The binder covers a surface built around the last helix of a small domain, where acidic side chains sit among hydrophobic ones, and extends onto a glycine-rich loop and a neighbouring short helix. The target is the carrier domain of fusarielin synthase FSL1 from Gibberella zeae, and the binder is an antibody Fv.

Target sequence: QEVTSVLTSCIVTKLRASLFLSASDSFSETVALVDQGVDSLVGVDIRTWCIKELDVDVPVLKILGGASVVDLADYILESL

Starting design: VH: QVQLVQSGAEVKKPGSSVKVSCKASGGSSKIRQVHWVRQAPGQGLEWMGEIRSRLEYTDYNQRFKGRVTITADESTSTAYMELSSLRSEDTAVYYCARIPDPFSKSGFEIWGQGTLVTVSS VL: DIVMTQTPLSLSVTPGQPASISCRSSQSVETSGGNNLLHWYLQKPGQSPQLLIYEASNRASGVPDRFSGSGSGTDFTLKISRVEAEDVGVYYCMQNYQRPFTFGQGTKLEIK

Structure prediction before any mutation:
């Protein structure tokens, strides 16, 4: 329960860093990643981060295919 | 193959609550991502909300403004939708539906049989 | 909320003839990656809805190839090349691009 909240928060933190977002910039957990600035370069960065930090391979095509943070977190939990 | 089996029809009085169950069976019987959709008699379909049970994530259509609560019990592979402060306009068939892919990109591939809830005095 | 508008709302078709149903969204349901999050369902009389087409143009498993979907952005079309008696029911489009997920009003298909 608290682990899932931590996971979502970690993903948002990583995404904000990879997108160079300031503290005042919003980032939605339910909007598609690609509609919030995630392109192929950021997608590879996220995939690498998931492998390195979480030991889960999330294919870049799924990251770029309309997934949101909620979708990504759900996929990661299914893989653990 | 996964099937969603819902609880039986209910008759309720205005102001009461109803809790509809949706049990996953066959194939992968784990409750994962469940959506609730209702259909008033002679009307179209209305999305009520969703649960992603592993995330303990819920999201609700604002039209229901805190009257709807969606929960899940993974040990019984069952999701629940509770609608409170019932009104006559809540008379509808309530469906649970599922997207097998956690990424939610496809439509609802699996639907329960529907549960008629009748609200009358 | 994204409003989904279907036309026509009712359609009467001679068996063997084609049918076409339009769905228009009040704003784009296409991601920057080109995925159109628009889906089509058939609700046969007395049954739960059944998925026909997902992501605008992909047939769901077991759906006959006489059903096809097309369109992008805000304008989508479902086509039935040869209507059969089993195609009777109400057709709905739905977007899951943005919450709340919303459906069109439905198009009732009848056989003449």
């Amino acid at each position: 329960q608290e682990v899932t909240s931590v996971l979502t928060s970690c993903i948002v933190t990583k995404l904000r860093a990879s997108l160079f977002l300031s503290a005042s910039d919003s980032f939605s957990e339910t909007v598609a990643l690609v509609d919030q600035g995630v392109d192929s370069l950021v997608g590879v960065d996220i995939r690498t981060w998931c492998i390195k930090e979480l030991d889960v391979d999330v294919p870049v095509l799924k990251i770029l295919g309309g997934a949101s943070v909620v979708d990504l977190a759900d996929y990661i939990l299914e893989s653990l | 193959q996964v099937q969603l089996v819902q609880s039986g029809a209910e008759v309720k009085k205005p102001g009461s609550s109803v809790k509809v169950s949706c049990k996953a069976s066959g194939g992968s019987s784990k409750i994962r991502q469940v959506h609730w959709v209702r259909q008033a008699p002679g009307q179209g379909l209305e999305w009520m909300g969703e649960i992603r049970s592993r995330l303990e994530y819920t999201d609700y259509n604002q039209r229901f403004k805190g009257r709807v609560t969606i929960t899940a019990d993974e040990s019984t592979s069952t999701a629940y939708m509770e609608l409170s402060s019932l009104r006559s306009e809540d008379t509808a068939v309530y469906y649970c539906a599922r997207i097998p892919d956690p990424f939610s990109k496809s439509g609802f591939e699996i639907w329960g049989q529907g549960t008629l809830v009748t609200v009358s005095s | 909320d994204i409003v989904m508008t279907q036309t026509p709302l009712s359609l009467s078709v001679t068996p063997g003839q084609p049918a076409s149903i339009s769905c228009r969204s009040s704003q784009s349901v296409e991601t920057s990656g080109g995925n159109n999050l628009l889906h089509w369902y058939l609700q046969k009389p007395g049954q739960s809805p059944q998925l026909l087409i997902y992501e605008a143009s992909n047939r769901a498993s077991g759906v006959p190839d006489r059903f096809s979907g097309s369109g992008s952005g805000t304008d989508f079309t479902l086509k039935i090349s040869r209507v059969e008696a089993e195609d009777v029911g109400v057709y709905y489009c739905m977007q899951n691009y943005q919450r709340p997920f919303t459906f069109g009003q439905g198009t009732k298909l009848e056989i003449k």

All structures and binding outcomes here are computed predictions, not laboratory measurements. Numbering runs sequentially along each chain. Binder residues are marked VH or VL, and each candidate is made from and compared with the incumbent, the best design so far.

## VH R52L/Y57T

What happens when two CDR-H2 side chains shrink? VH R52 forms salt bridges with target D71 and D74, and both it and VH Y57 lie against target V70.

The candidate ranks far worse and cannot be placed reliably on the target. Leucine cannot form salt bridges and threonine offers less surface than tyrosine, so either replacement could be responsible.

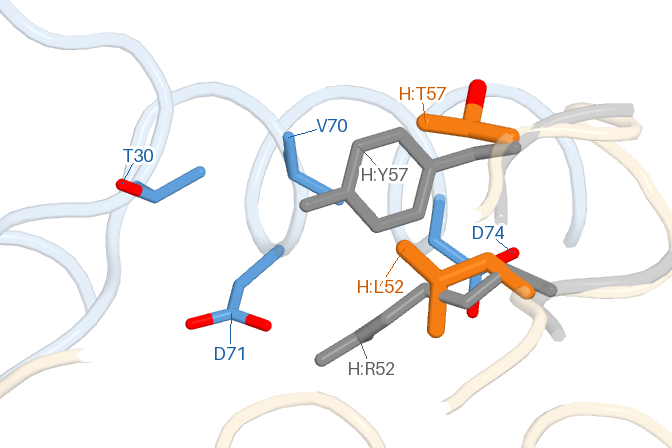
VH R52L/Y57T near target T30, V70, D71 and D74, with old side chains in gray, new ones in orange and target residues in blue. Only one of the repeated predictions is pictured each time, with dashes for its possible hydrogen bonds; the text goes by what most predictions agree on, which may be fewer bonds.

## VL S32A/L37F

How does CDR-L1 respond to losing a hydroxyl and gaining a ring? VL S32 touches target V34 and hydrogen-bonds to target D35 through both backbone and side chain. VL L37 has no consistent contact.

This pair ranks far better and is carried forward. The alanine keeps the V34 contact and the backbone bond, the phenylalanine reaches target G66, and VH R52 adds packing against target D71. Glycine leaves room for a flat ring to approach the backbone, which may explain the gain, though the two replacements are not separated.

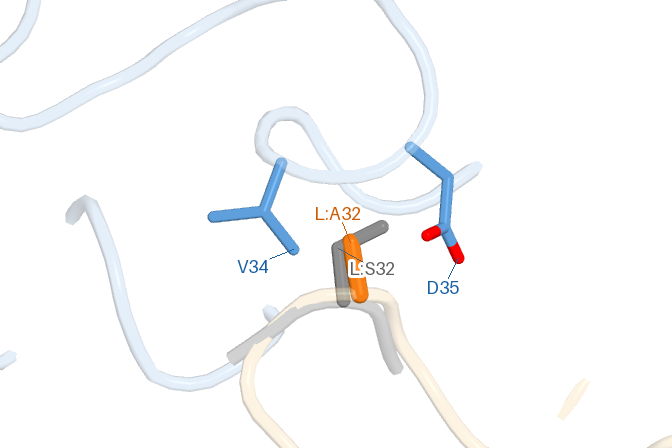
VL S32A beside target V34 and D35.

## VH P102K/K105Y

What do a lysine and a tyrosine do at these CDR-H3 positions? VH P102 rests against target D74, Y75 and E78, while VH K105 only grazes target G65.

The result ranks worse. The tyrosine hydrogen-bonds to the backbone of target K62 and covers G65 to A67, but the new lysine loses Y75, and VH R52 and VH R54 lose some packing. Removing the stiff proline may cost more than the added contacts return.

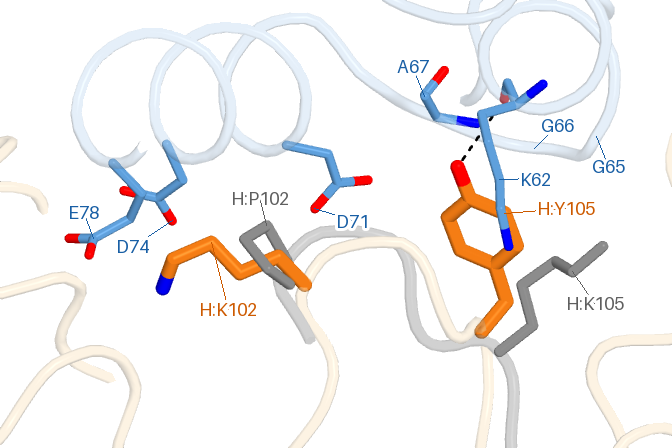
VH P102K/K105Y with target K62, G65 to A67, D74 and E78.

## VH R54F/Y57I

Does a more hydrophobic CDR-H2 suit the helix? VH R54 lies against target L77 and E78, and VH Y57 against target V70.

This version ranks far worse. Phenylalanine keeps the arginine's partners, but isoleucine hardly reaches V70, and VH R52 packs less against its aspartates. The missing ring and the lost positive charge near E78 are both plausible causes.

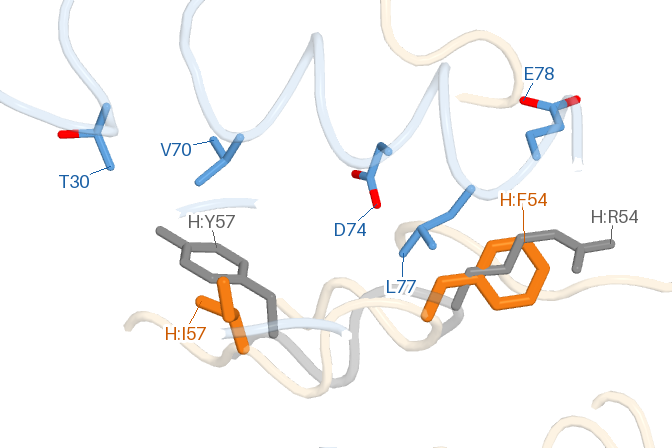
VH R54F/Y57I with target V70, D74, L77 and E78.

## VH Y57W

What if VH Y57, which contacts target V70, becomes a larger aromatic?

Tryptophan ranks better and joins the incumbent. It spans target T30 and V70, and VL R99 also meets T30, although VH R52 gives up some packing. The broader ring probably covers this patch between loop and helix more fully.

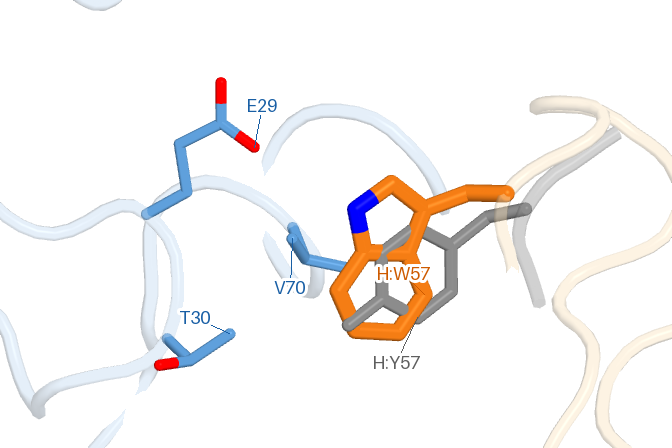
VH Y57W beside target E29, T30 and V70.

## VL F37Y/Y97T

What follows from adding one tyrosine and removing another? VL F37 sits on target G66, and VL Y97 hydrogen-bonds to target D35.

The candidate ranks worse. The new tyrosine keeps G66 and bonds to the backbone of target G65, while threonine makes no lasting contact. The cost might come from burying a hydroxyl or from placing a branched side chain in CDR-L3; the contacts cannot settle it.

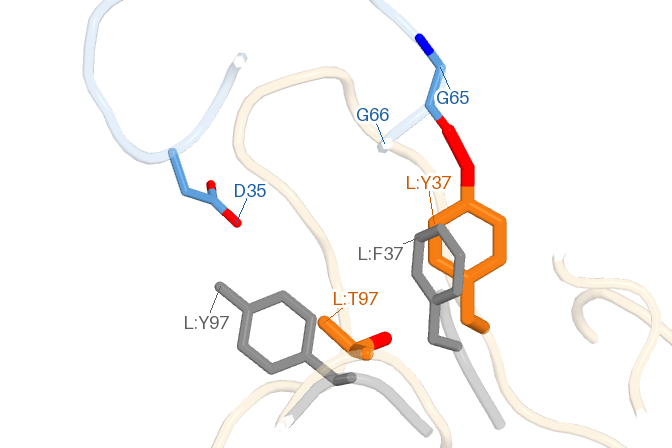
VL F37Y/Y97T with target D35, G65 and G66.

## VH P102N / VL Y97R

How do more polar residues fare in the two CDR3 loops? VH P102 contacts target D74 and Y75, and VL Y97 bonds to target D35.

Together they rank far worse, and no trustworthy arrangement of the complex emerges. A looser CDR-H3 without its proline is one possible reason, but the arginine may contribute too.

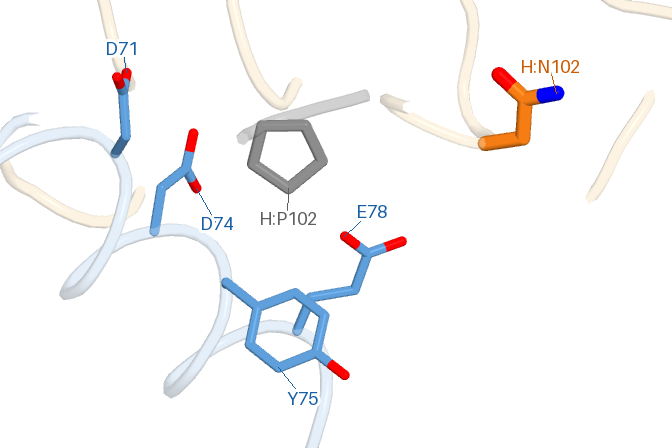
VH P102N, with the variant laid onto the earlier design's pose, near target D71, D74, Y75 and E78.

## VH D101Y/F103Y

What do two tyrosines bring to CDR-H3? VH D101 forms a salt bridge with target K62, and VH F103 nestles among target V58, K62, A67, D71, L72 and Y75.

The pair ranks worse. VH Y101 trades the salt bridge for contact with target Y75 and E78, and VH Y103 keeps only D71 and Y75. The largely nonpolar pocket may disfavor a hydroxyl, and the lost charge pair may add to the cost.

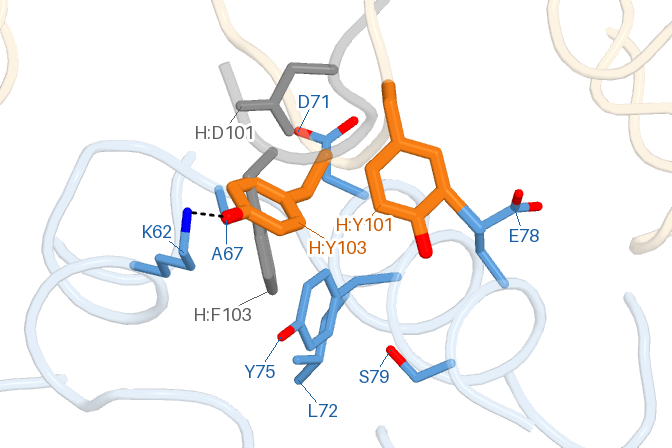
VH D101Y/F103Y with target K62, A67, D71, L72, Y75 and E78.

## VH E56D

Does length matter at VH E56, a CDR-H2 residue that touches target Q1?

The shorter acid ranks about the same, so the incumbent stays. Aspartate keeps the contact and adds a hydrogen bond to Q1, which is probably worth little at an exposed chain end.

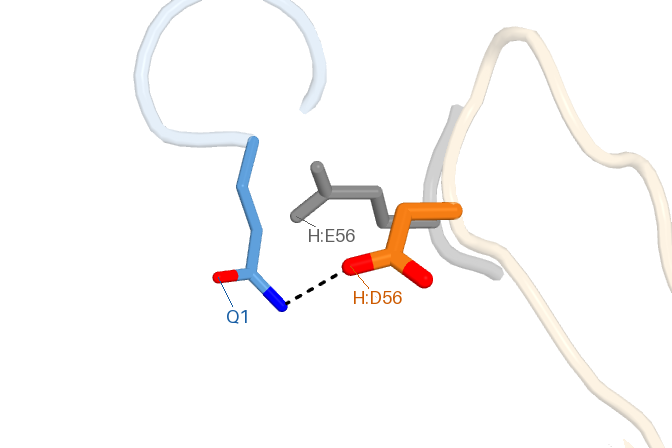
VH E56D beside target Q1.

## VH E56K/P102N

What comes of reversing a charge while replacing the proline? VH E56 touches target Q1, and VH P102 meets target D74 and Y75.

This candidate ranks far worse. The binder shifts, neither new residue holds a contact, and VH R54 leaves target L77. Every candidate lacking the proline has fallen back, suggesting that it shapes the loop, though each also carries a second replacement.

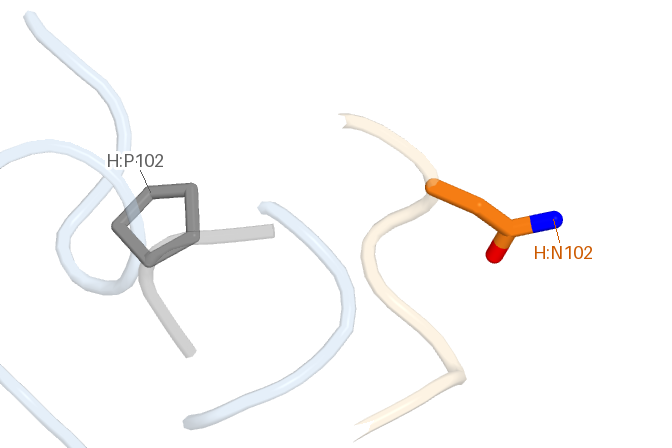
VH P102N, with the old binder laid onto the new pose and no target residue close enough to draw.

## VL E30Q

Does the charge on VL E30 matter, given that this CDR-L1 residue has no stable target contact?

The ranking is essentially unchanged, and the replacement is not kept. Glutamine brushes target D35 and VL Y97 adds packing there, but the position seems too peripheral to count for much.

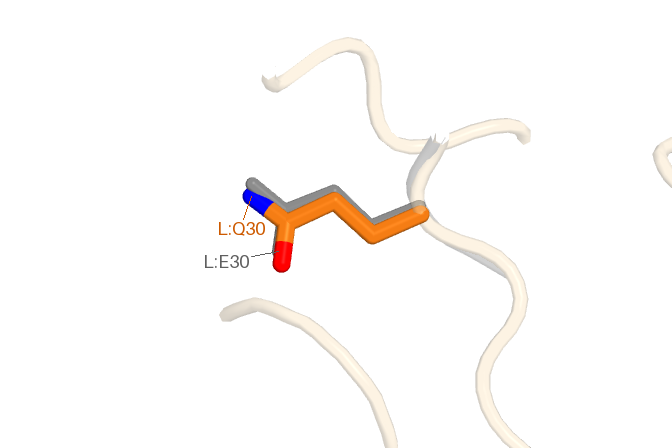
VL E30Q, with no target residue close enough to draw.

## VH R54H / VL F37L

What happens with a histidine in CDR-H2 and the original leucine in CDR-L1? VH R54 contacts target L77 and E78, and VL F37 covers target G66.

The combination ranks worse. Histidine only skims target T4, D74, L77 and E78, and leucine loses G66. Both sites lose packing, so they may share the blame.

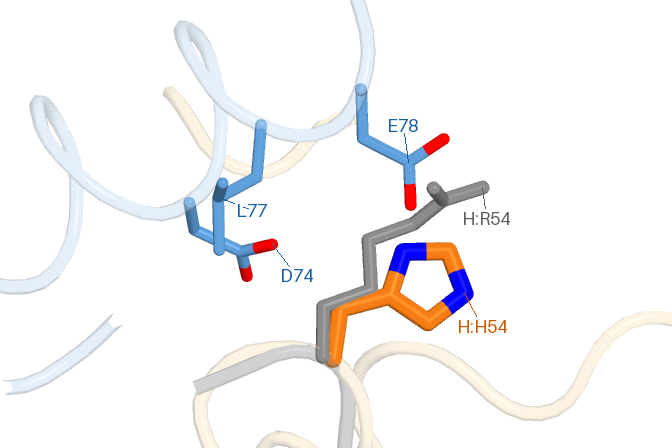
VH R54H near target D74, L77 and E78.

## VH I99A

What is the effect of trimming VH I99, a CDR-H3 residue with no regular target contact?

Alanine ranks level with the incumbent and is set aside. It also stays clear of the target, and although VH R52 and VL Y97 gain some packing, bulk here appears dispensable.

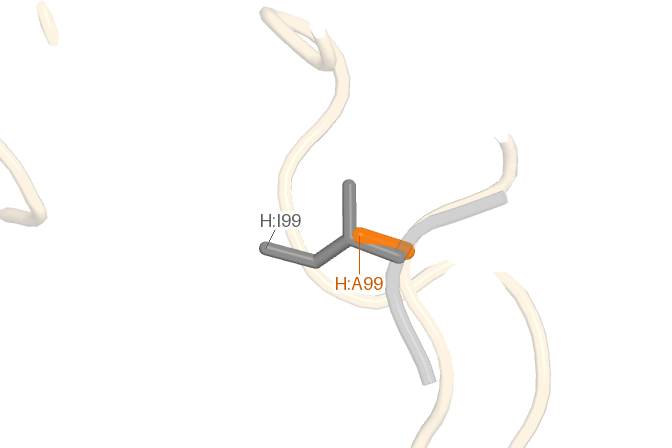
VH I99A, with no target residue near enough to show.

## VH W57Y/K105P

How does a return to tyrosine combine with another CDR-H3 proline? VH W57 spans target T30 and V70, while VH K105 lightly touches target G66 and D71.

The design ranks worse. Tyrosine still reaches both partners, and proline grazes target G65. Other contacts rearrange: VH F103 gains target I63, while VH P102 loses target Y75. If the smaller ring is the cause, how fully it covers its partners presumably matters more than simply reaching them.

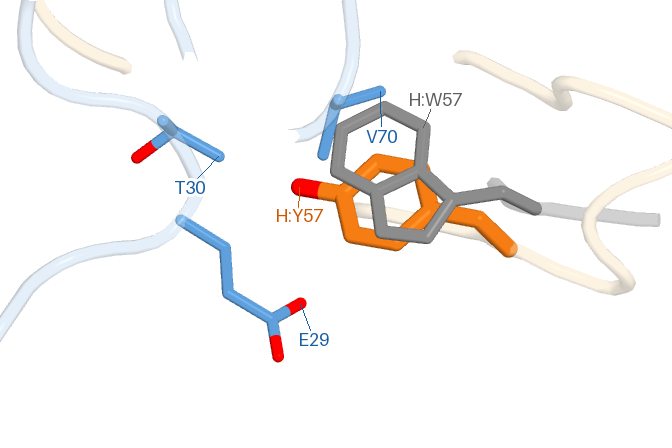
VH W57Y beside target E29, T30 and V70.

## VH K105P

What does that proline do alone, in place of the lysine at the edge of target G66 and D71?

It ranks about the same and is not adopted. Proline again just brushes target G65. This points to the loss of tryptophan as the likely cause of the previous drop.

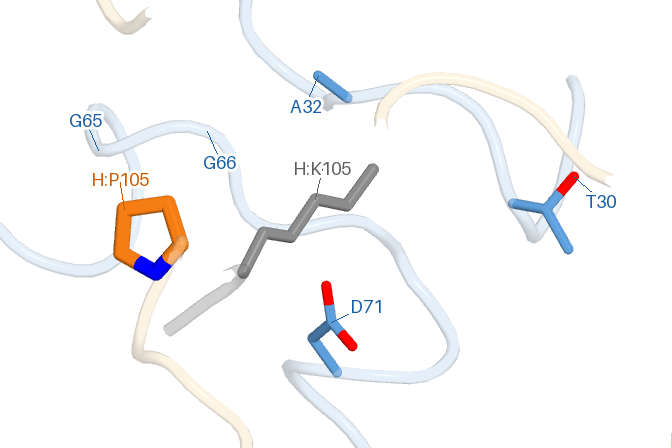
VH K105P near target G65, G66 and D71.

## VL Y97N

How much rests on the hydrogen bond between VL Y97 and target D35?

With asparagine, the ranking holds about level and the incumbent remains. The new residue has no persistent contact, so the bond seems expendable. Its loss alone is therefore unlikely to explain the earlier drops involving this position.

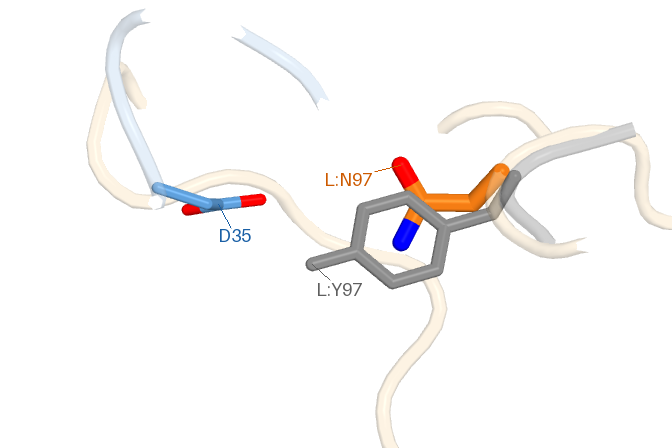
VL Y97N near target D35.

## VH R52Y/F103L

What if a ring replaces a charge at one site and leucine replaces a ring at another? VH R52 touches target V70 and pairs with D71 and D74, while VH F103 fills the pocket beside target L72.

The candidate ranks worse. Tyrosine contacts V70 and D74 and hydrogen-bonds to D71, but forms no salt bridges. Leucine retains target K62, D71 and Y75 while losing V58, A67 and L72. Poorer charge pairing and an underfilled pocket could each contribute.

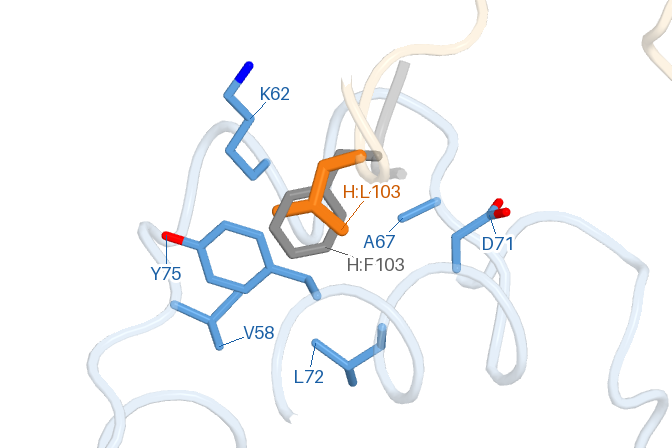
VH F103L among target V58, K62, A67, D71, L72 and Y75.

## What the predictions favor

The best design carries VH Y57W and VL S32A/L37F. It ranks far better than the start, and its interface is predicted with moderate confidence.

Final design: VH: QVQLVQSGAEVKKPGSSVKVSCKASGGSSKIRQVHWVRQAPGQGLEWMGEIRSRLEWTDYNQRFKGRVTITADESTSTAYMELSSLRSEDTAVYYCARIPDPFSKSGFEIWGQGTLVTVSS VL: DIVMTQTPLSLSVTPGQPASISCRSSQSVETAGGNNFLHWYLQKPGQSPQLLIYEASNRASGVPDRFSGSGSGTDFTLKISRVEAEDVGVYYCMQNYQRPFTFGQGTKLEIK

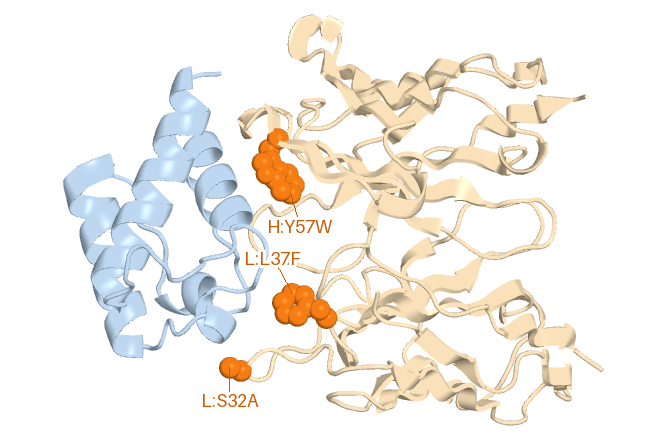
The final complex, with the target in pale blue, the binder in pale orange and the side chains that differ from the start as orange spheres.

The predictions favor aromatic rings matched to their sites: tryptophan at VH 57 across target T30 and V70, phenylalanine at VH 103 in the pocket around target L72 and Y75, and phenylalanine at VL 37 over target G66, accompanied by alanine at VL 32. Only the tryptophan's benefit is shown by a single replacement; the others are inferred from pairs.

Along the target's acidic helix, they favor arginine at VH 52 facing D71 and D74, arginine at VH 54 beside L77 and E78, and proline at VH 102. VH D101 complements target K62. VH L55 also packs along the helix and VH R32 pairs with target E78, though neither is varied.

There is some freedom elsewhere, since VH E56D, VH I99A, VH K105P, VL E30Q and VL Y97N each change little. The combinations to avoid are those that shrink the rings at VH 57, VH 103 or VL 37, add hydroxyls to those phenylalanines, or remove the CDR-H2 arginines or VH P102. An extra hydrogen bond does not rescue any such candidate that gains one.